# Side-chain changes in an antibody Fv against a T9SS sorting domain protein

The target was the T9SS type A sorting domain-containing protein from Formosa undariae.

Target sequence, possibly a single domain of the protein: PVPAKNTLNIKGITKDTTVQIYNITGALVQSTAIRVNAAAIDTSSLNSGIYFIKIENTVKKFVINK

Starting Fv, numbered sequentially along each chain: VH: QVQLVQSGAEVKKPGASVKLSCKASGYTNSLNFFHWVRQAPGQSLEWLGWILLEIDYKQYSQKFQDRVTITRDTSARTSYMELSSLRSGDTAVYFCARFEPINGRAIILYWGKGTLVTVSS VL: DIQMTQSPDSLAVSLGERATINCKSSQSLFDSNYGKNGLAWYQQKPGQPPKVLIYWASNRASGVPDRFSASGSGTDFTLTISSLQAADVAVYYCHQLITPVSTFGQGTKVEIK

Structure prediction before any mutation:
Amino acid sequence: PVPAKNTLNIKGITKDTTVQIYNITGALVQSTAIRVNAAAIDTSSLNSGIYFIKIENTVKKFVINK
Amino acid sequence: QVQLVQSGAEVKKPGASVKLSCKASGYTNSLNFFHWVRQAPGQSLEWLGWILLEIDYKQYSQKFQDRVTITRDTSARTSYMELSSLRSGDTAVYFCARFEPINGRAIILYWGKGTLVTVSS
Amino acid sequence: DIQMTQSPDSLAVSLGERATINCKSSQSLFDSNYGKNGLAWYQQKPGQPPKVLIYWASNRASGVPDRFSASGSGTDFTLTISSLQAADVAVYYCHQLITPVSTFGQGTKVEIK
Repeated sequence: PVPAKNTLNIKGITKDTTVQIYNITGALVQSTAIRVNAAAIDTSSLNSGIYFIKIENTVKKFVINK
Repeated sequence: QVQLVQSGAEVKKPGASVKLSCKASGYTNSLNFFHWVRQAPGQSLEWLGWILLEIDYKQYSQKFQDRVTITRDTSARTSYMELSSLRSGDTAVYFCARFEPINGRAIILYWGKGTLVTVSS
Repeated sequence: DIQMTQSPDSLAVSLGERATINCKSSQSLFDSNYGKNGLAWYQQKPGQPPKVLIYWASNRASGVPDRFSASGSGTDFTLTISSLQAADVAVYYCHQLITPVSTFGQGTKVEIK
């Protein structure tokens, strides 16, 4: 996966939903409502590190490298 | 109101392996970070490792990494912990615990009741 | 790994008196993402699993009585029971939450004097 800095690109959002981002310790660091067809998540507040994103039933790892 | 249901007590001989299970009941909207922690009689808590069930991402204690394997069945919301090459010092209660955020900003661990593993010849 | 050292190992306190437990970490527990210290305190009574009392170094978990409070930052943390009750006889553990390798303090046993 390509490291992100201030924005994480996403696709496949078919309805309004909630995005949860967790850090590697399991802390919930961001919880944001997003609209159908959203293409990006603002990650500007996240420091460098490994994170997990949950959107509905999909979970993926991503990396912030600043 | 998540409950963690752990498998039953085990008696093993030195050199054997034991595989324990921990199933979350109830629903939360958070990720399933399962921790395994043990406590020998009268002793302190010892962390063994954790697993994120949804993507099989894990961390192990350095002390135990050569003997502990943590696995999962995501559809059953279950984590397993296997400890190999058992010795008498492995006699302990083995707990699973789960992170839960409160209002999206905090981590709270919920604990299972524990599983006693006795290692004796 | 972050080492967590509690003091004292055991503590005897008269009913109604103050009990104070210290926890020192080998590294700062400050989490810059939150602006808070990633330390929790747990209570464990005989034959039971641990129960969380405090998270983020100072926040009382739901249902925890007001006599429990906690403070500290960086590497030095304190749990205080302002007026000890019989129900507070337990072992207390500090636990760090800022690294992927989780560590507990060795525990402090609190008894009635």

Nothing was measured in a lab: the structures were predicted, and each effect was judged by how the prediction model rated the interface.

## Round 1: VH N29->S and VL N33->Y

The calculation was indifferent to VH N29->S in CDR-H1 paired with VL N33->Y in CDR-L1. The starting design remained the reference, the best design so far and the basis for the next change.

VH N29 had hydrogen-bonded to target K54 through a backbone interaction, which survived with serine. At VL 33, tyrosine gave up a hydrogen bond to target N47, bonded to the backbone of target V29 and packed against target V29 and L46. VH P101 also gained contact with target Y22, but the new contacts brought no net benefit.

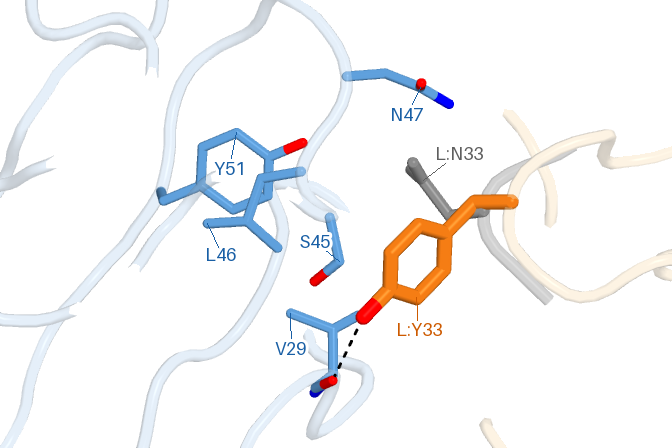
VL N33->Y is shown with the old side chain in gray, the new one in orange, and target V29, S45, L46, N47 and Y51 in blue. Dashes in these pictures mark polar contacts in a single prediction; the text follows the consensus of the predictions, so the two can differ.

## Round 2: VH Y57->F

VH Y57->F in CDR-H2 was neither favored nor disfavored, and it was not kept. Both rings lay against target I24, F52 and K61. Since phenylalanine is tyrosine without its hydroxyl, that group probably contributed little here.

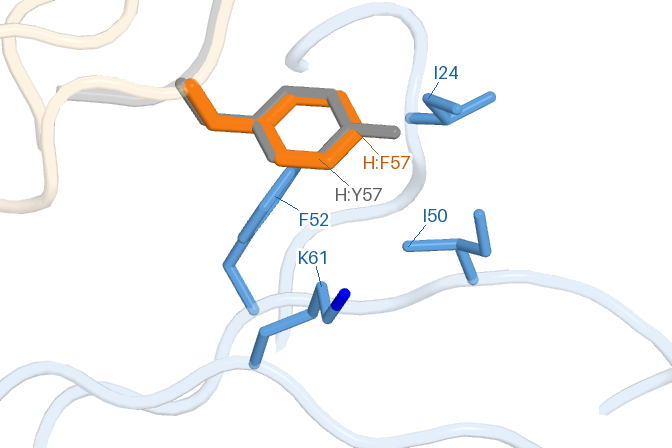
VH Y57->F appears beside target I24, I50, F52 and K61.

## Round 3: VH L31->E and VL S32->P

Together, VH L31->E in CDR-H1 and VL S32->P in CDR-L1 were strongly disfavored by the calculation.

In the reference, VH L31 packed against target Y22, K54 and V59 and made a backbone hydrogen bond to that tyrosine, while VL S32 only grazed target N47. The variant could not be placed reliably on the target. Glutamate may have put a charge into a largely nonpolar contact, or proline may have distorted CDR-L1, but this round could not separate the two.

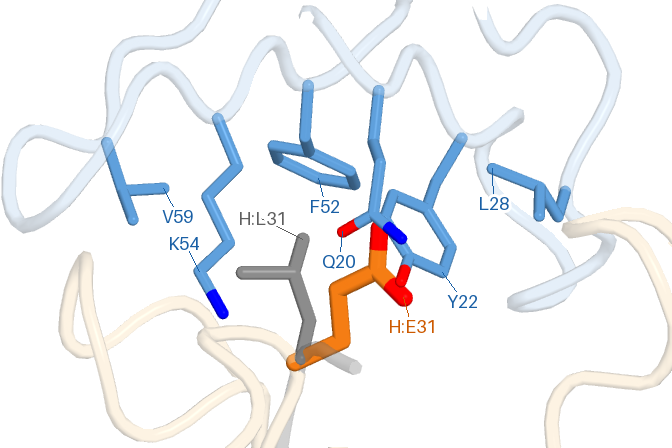
VH L31->E is overlaid on the reference pose among target Y22, F52, K54 and V59.

## Round 4: VH G104->V

Making VH G104->V in CDR-H3 left the prediction essentially unchanged, so glycine stayed. It had brushed target L28, whereas valine found no consistent partner. The added hydrophobic surface apparently had nothing to cover.

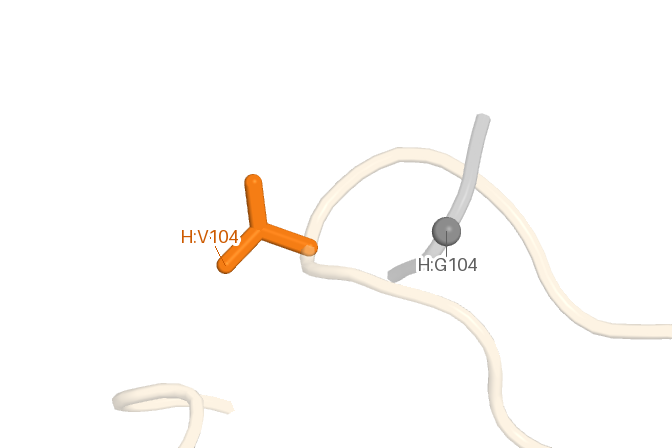
VH G104->V is shown with the old binder laid onto the new pose and no target residue near enough to draw.

## Round 5: VH S30->Y and VH I55->V

The combination of VH S30->Y in CDR-H1 and VH I55->V in CDR-H2 came out level with the reference and was not adopted.

VH S30 had only skimmed target Q20, Y22 and K54, while tyrosine settled against target Y22 and L28. At VH 55, the shorter valine still reached target V59 but lost isoleucine's packing on target F52. A gain and a loss may have cancelled, although both changes could also have been neutral.

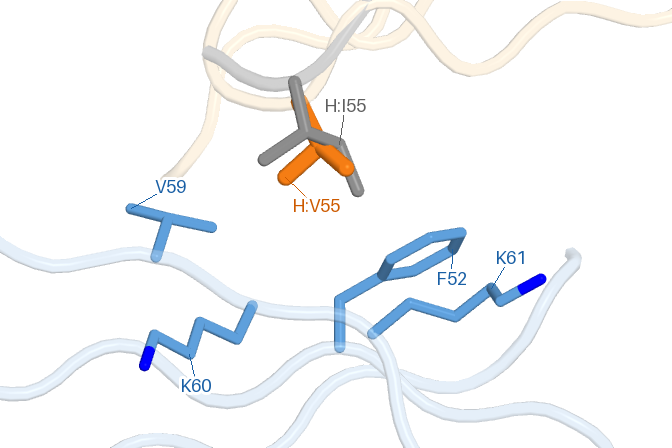
VH I55->V is drawn with target F52, V59, K60 and K61.

## Round 6: VH N29->W and VL P100->L

The calculation disfavored VH N29->W in CDR-H1 combined with VL P100->L in CDR-L3.

Tryptophan lost the backbone hydrogen bond to target K54 and made only glancing contact with target Y22 and K54. Leucine at VL 100 met target I24 as proline had, but VH W50 and Y57 both lost their packing on that residue. A new hydrogen bond from VL N33 to target Y51 evidently did not compensate. Either larger side chain could have disturbed the fit.

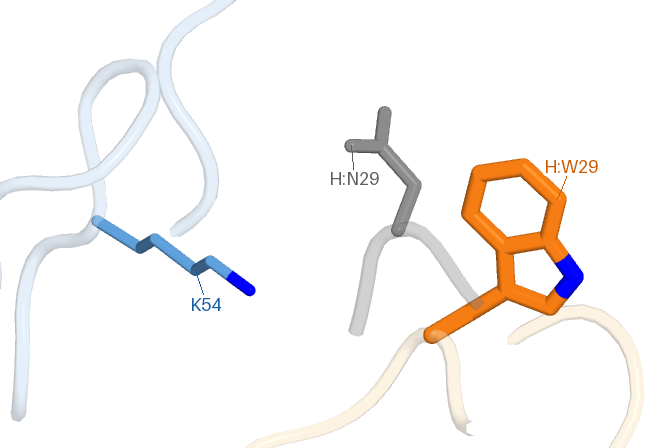
VH N29->W is shown next to target K54.

## Round 7: VH L31->F

VH L31->F in CDR-H1 was disfavored by the calculation. Phenylalanine kept leucine's contacts with target Y22, K54 and V59 and added target F52. However, the backbone hydrogen bond to target Y22 disappeared, and VH Y57 came away from target I24. The ring suited the nonpolar surroundings chemically, but its bulk probably shifted the nearby interactions.

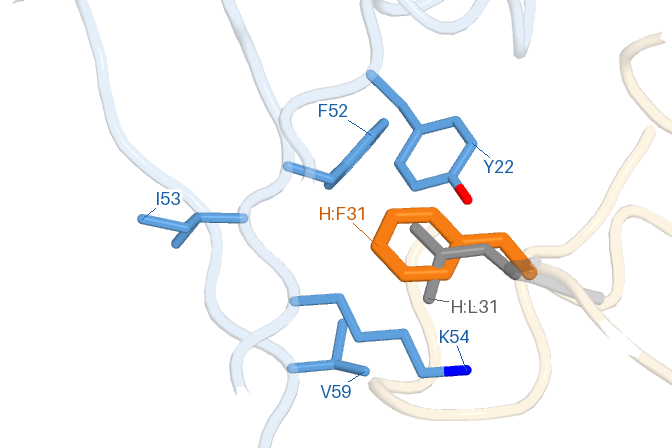
VH L31->F appears among target Y22, F52, I53, K54 and V59.

## Round 8: VH E54->S

Shortening a CDR-H2 side chain with VH E54->S was disfavored. Glutamate had rested against target V59, which serine scarcely reached, and new packing between VL Y34 and target L28 did not make up the difference. Glutamate's methylene groups can cover a nonpolar neighbor, so the lost length may have mattered, although the charge was removed too.

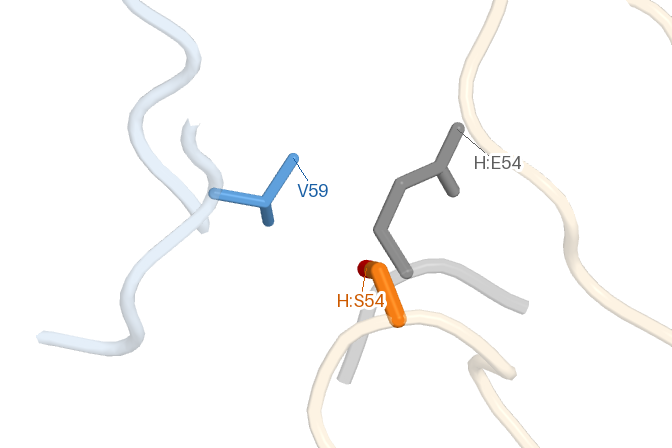
VH E54->S is shown beside target V59.

## Round 9: VH I55->D and VH Y57->F

Two changes in CDR-H2, VH I55->D and VH Y57->F, were jointly disfavored by the calculation.

VH I55 had packed against target F52 and V59, whereas aspartate made only faint contact with target F52 and K61. VH F57 retained target I24 and F52 but lost target K61. Because VH Y57->F alone had been neutral in round 2, aspartate was the likelier cause. A short, charged side chain is a poor cover for a hydrophobic patch.

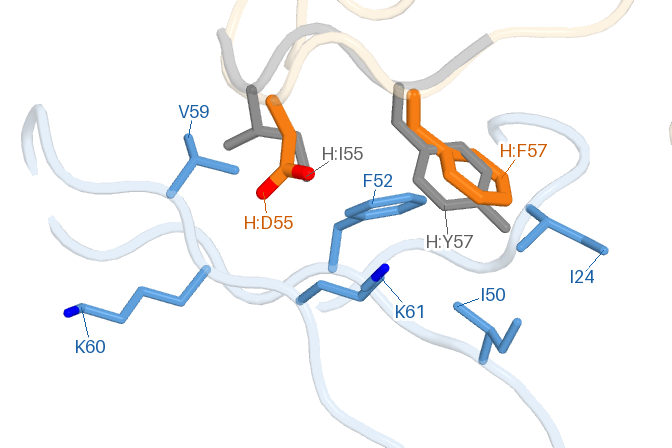
VH I55->D and VH Y57->F are drawn with target I24, F52, V59 and K61.

## Round 10: VH S30->F

The calculation favored VH S30->F in CDR-H1, and this variant became the reference.

Serine's marginal contacts with target Q20, Y22 and K54 gave way to a ring packed on target Y22 and L28. Covering these aromatic and aliphatic side chains plausibly explained the gain. Tyrosine had reached the same residues in round 5 without a net benefit, so either its hydroxyl or the accompanying VH I55->V may have offset the packing.

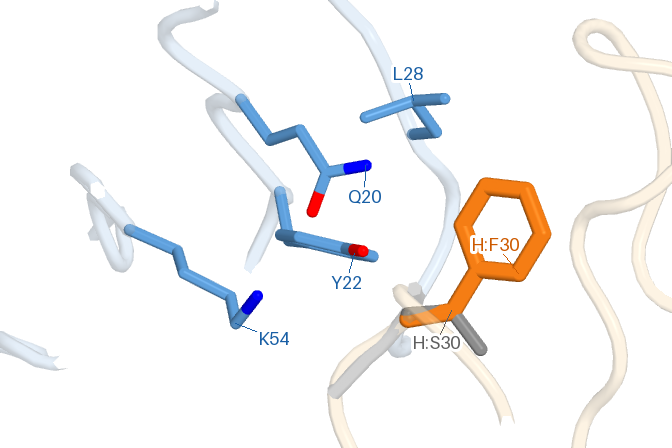
VH S30->F appears with target Q20, Y22, L28 and K54.

## Round 11: VH Y57->I and VH I107->Y

Pairing VH Y57->I in CDR-H2 with VH I107->Y in CDR-H3 was strongly disfavored relative to the new reference.

Isoleucine at VH 57 held on to target F52 but no longer reached target I24 or K61. At VH 107, both the old and new residues lay against target A27. The visible loss suggested that VH 57 needed the span of a ring, but a cost from the larger VH 107 could not be excluded.

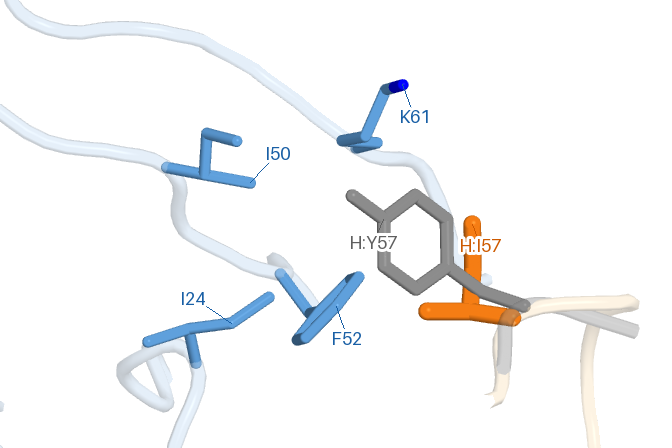
VH Y57->I is shown near target I24, I50, F52 and K61.

## Round 12: VH L52->N

On its own, VH L52->N in CDR-H2 was heavily disfavored by the calculation. Leucine had sat against the ring of target F52, and with asparagine the model found no dependable arrangement of the complex. The two side chains are broadly similar in size, so the likely problem was a polar amide where the target offered a nonpolar surface.

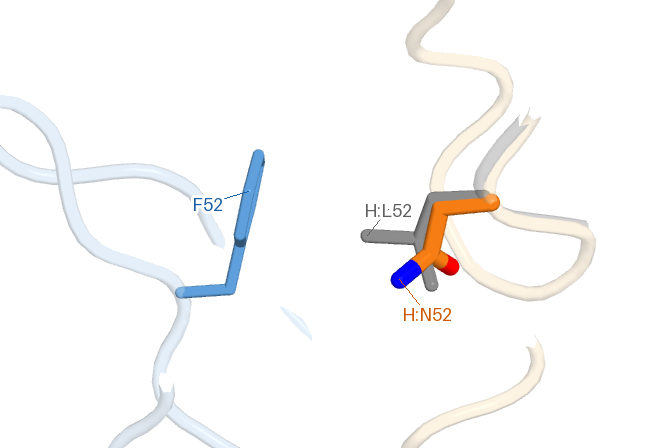
VH L52->N is overlaid on the reference pose beside target F52.

## Round 13: VH N29->F

The calculation strongly disfavored VH N29->F in CDR-H1.

In this reference, VH N29 made backbone hydrogen bonds to target Q20 and K54, and phenylalanine exchanged them for packing on target Y22. Its neighbors were affected as well. VH F30 lost target L28 and gained target K54, while VH L31 lost both its backbone bond to target Y22 and its packing on target K54. New hydrogen bonds from VL D31 to target N23 and from VL N33 to target Y51 did not rescue the design. As with tryptophan in round 6, a large ring seemed incompatible with the way this loop sat.

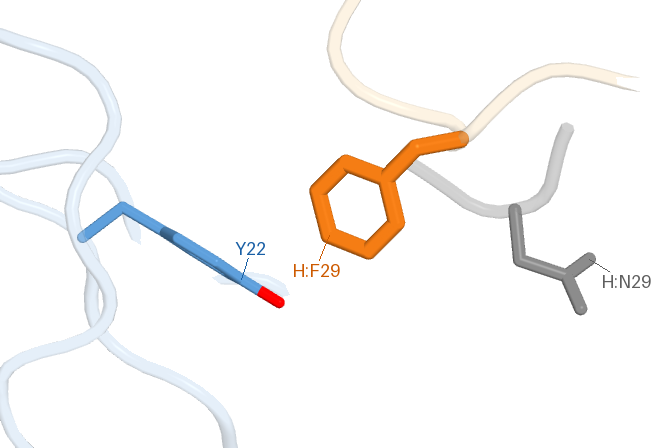
VH N29->F is drawn with target Y22, with the old binder laid onto the new pose.

## Round 14: VL N33->F and VL Y34->F

The adjacent CDR-L1 changes VL N33->F and VL Y34->F were favored by the calculation, and both joined VH S30->F in the reference.

VL N33 had by then been only loosely in touch with target S45, N47 and Y51, whereas phenylalanine packed against target V29 and L46. VL F34 stayed on target A27 and V29 but lacked tyrosine's hydrogen bond to the backbone of target L28. VH F30 also lost its packing on target L28.

Better hydrophobic coverage was a plausible explanation, but neither change was tested alone. Tyrosine at VL 33 had reached the same patch in round 1 with no net gain, so the credit belonged to the pair.

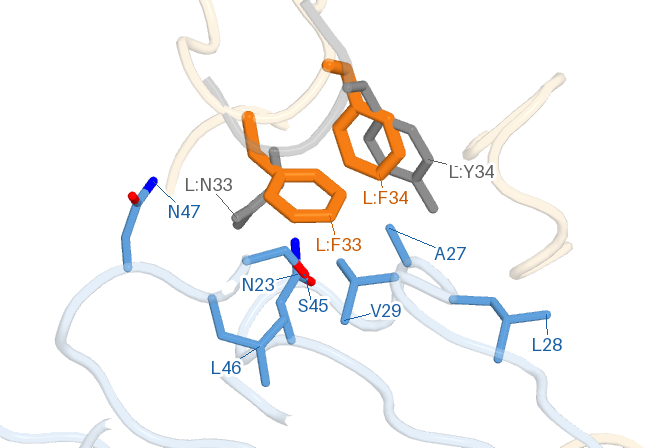
VL N33->F and VL Y34->F appear with target A27, L28, V29, L46 and N47.

## Round 15: VH F99->V

VH F99->V in CDR-H3 was favored and was carried into the reference.

Both side chains packed against target G26, and elsewhere VH F30 regained the packing on target Y22 seen in round 10. Glycine leaves the target backbone exposed, and a smaller residue opposite it may have let the surfaces settle together more comfortably. The contacts alone did not establish this.

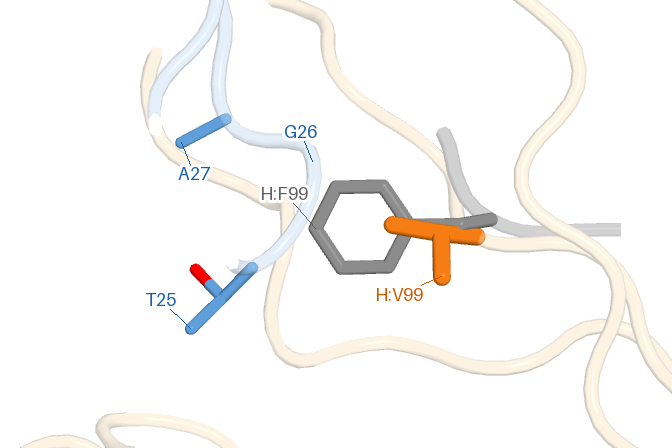
VH F99->V is shown with target T25, G26 and A27.

## Round 16: VH N29->F and VH L52->Y

Combining VH N29->F in CDR-H1 with VH L52->Y in CDR-H2 was strongly disfavored, and the reference stood.

Beforehand, VH N29 had made backbone hydrogen bonds to target Q20 and K54, and VH L52 had leaned on target F52. The variant's placement was too uncertain to assign contacts. VH N29->F had already been very costly alone, so this result said little about tyrosine at VH 52.

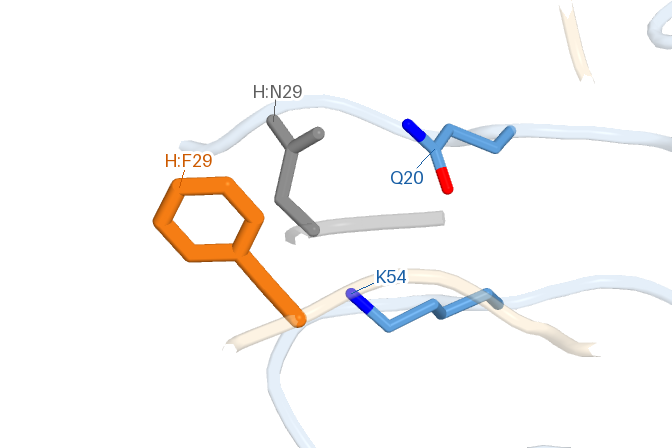
VH N29->F is overlaid on the reference pose near target Q20 and K54.

## The resulting design

The best design came from round 15 and carried VH S30->F, VH F99->V, VL N33->F and VL Y34->F. The calculation strongly favored it over the start, and its interface was predicted with confidence.

Final Fv: VH: QVQLVQSGAEVKKPGASVKLSCKASGYTNFLNFFHWVRQAPGQSLEWLGWILLEIDYKQYSQKFQDRVTITRDTSARTSYMELSSLRSGDTAVYFCARVEPINGRAIILYWGKGTLVTVSS VL: DIQMTQSPDSLAVSLGERATINCKSSQSLFDSFFGKNGLAWYQQKPGQPPKVLIYWASNRASGVPDRFSASGSGTDFTLTISSLQAADVAVYYCHQLITPVSTFGQGTKVEIK

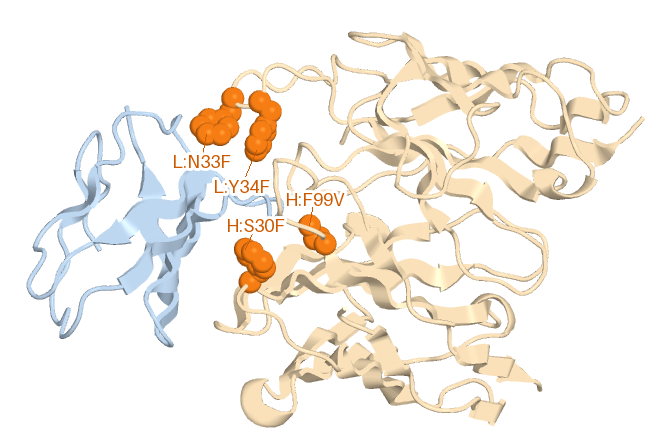
The whole final complex is shown with the target in pale blue, the binder in pale orange and the side chains that differ from the start as orange spheres.

## What this target wanted from a binder

The predictions favored close-fitting nonpolar side chains around preserved backbone hydrogen bonds. In CDR-H1, this meant phenylalanine at VH 30 against target Q20, Y22 and L28, leucine at VH 31 against target Y22, K54 and V59, and a small polar residue at VH 29.

In CDR-H2, the preferred cover for target F52 and V59 came from the aliphatic VH L52 and I55 and the long VH E54. Either tyrosine or phenylalanine served at VH 57, spanning target I24, F52 and K61. Valine was preferred to phenylalanine at VH 99 opposite target G26, and paired phenylalanines at VL 33 and 34 suited target A27, V29 and L46. VH F33, W50, P101 and A106 and VL P100 completed the modelled interface, though their preferences were not individually tested.

The predictions argued against large rings at VH 29 or 31, a polar amide at VH 52, serine at VH 54 and probably a negative charge at VH 55. Glutamate at VH 31 and isoleucine at VH 57 were also suspect, but appeared only in pairs. Added bulk was favored where it reached nonpolar target surface, and disfavored where it cost CDR-H1 its backbone hydrogen bonds.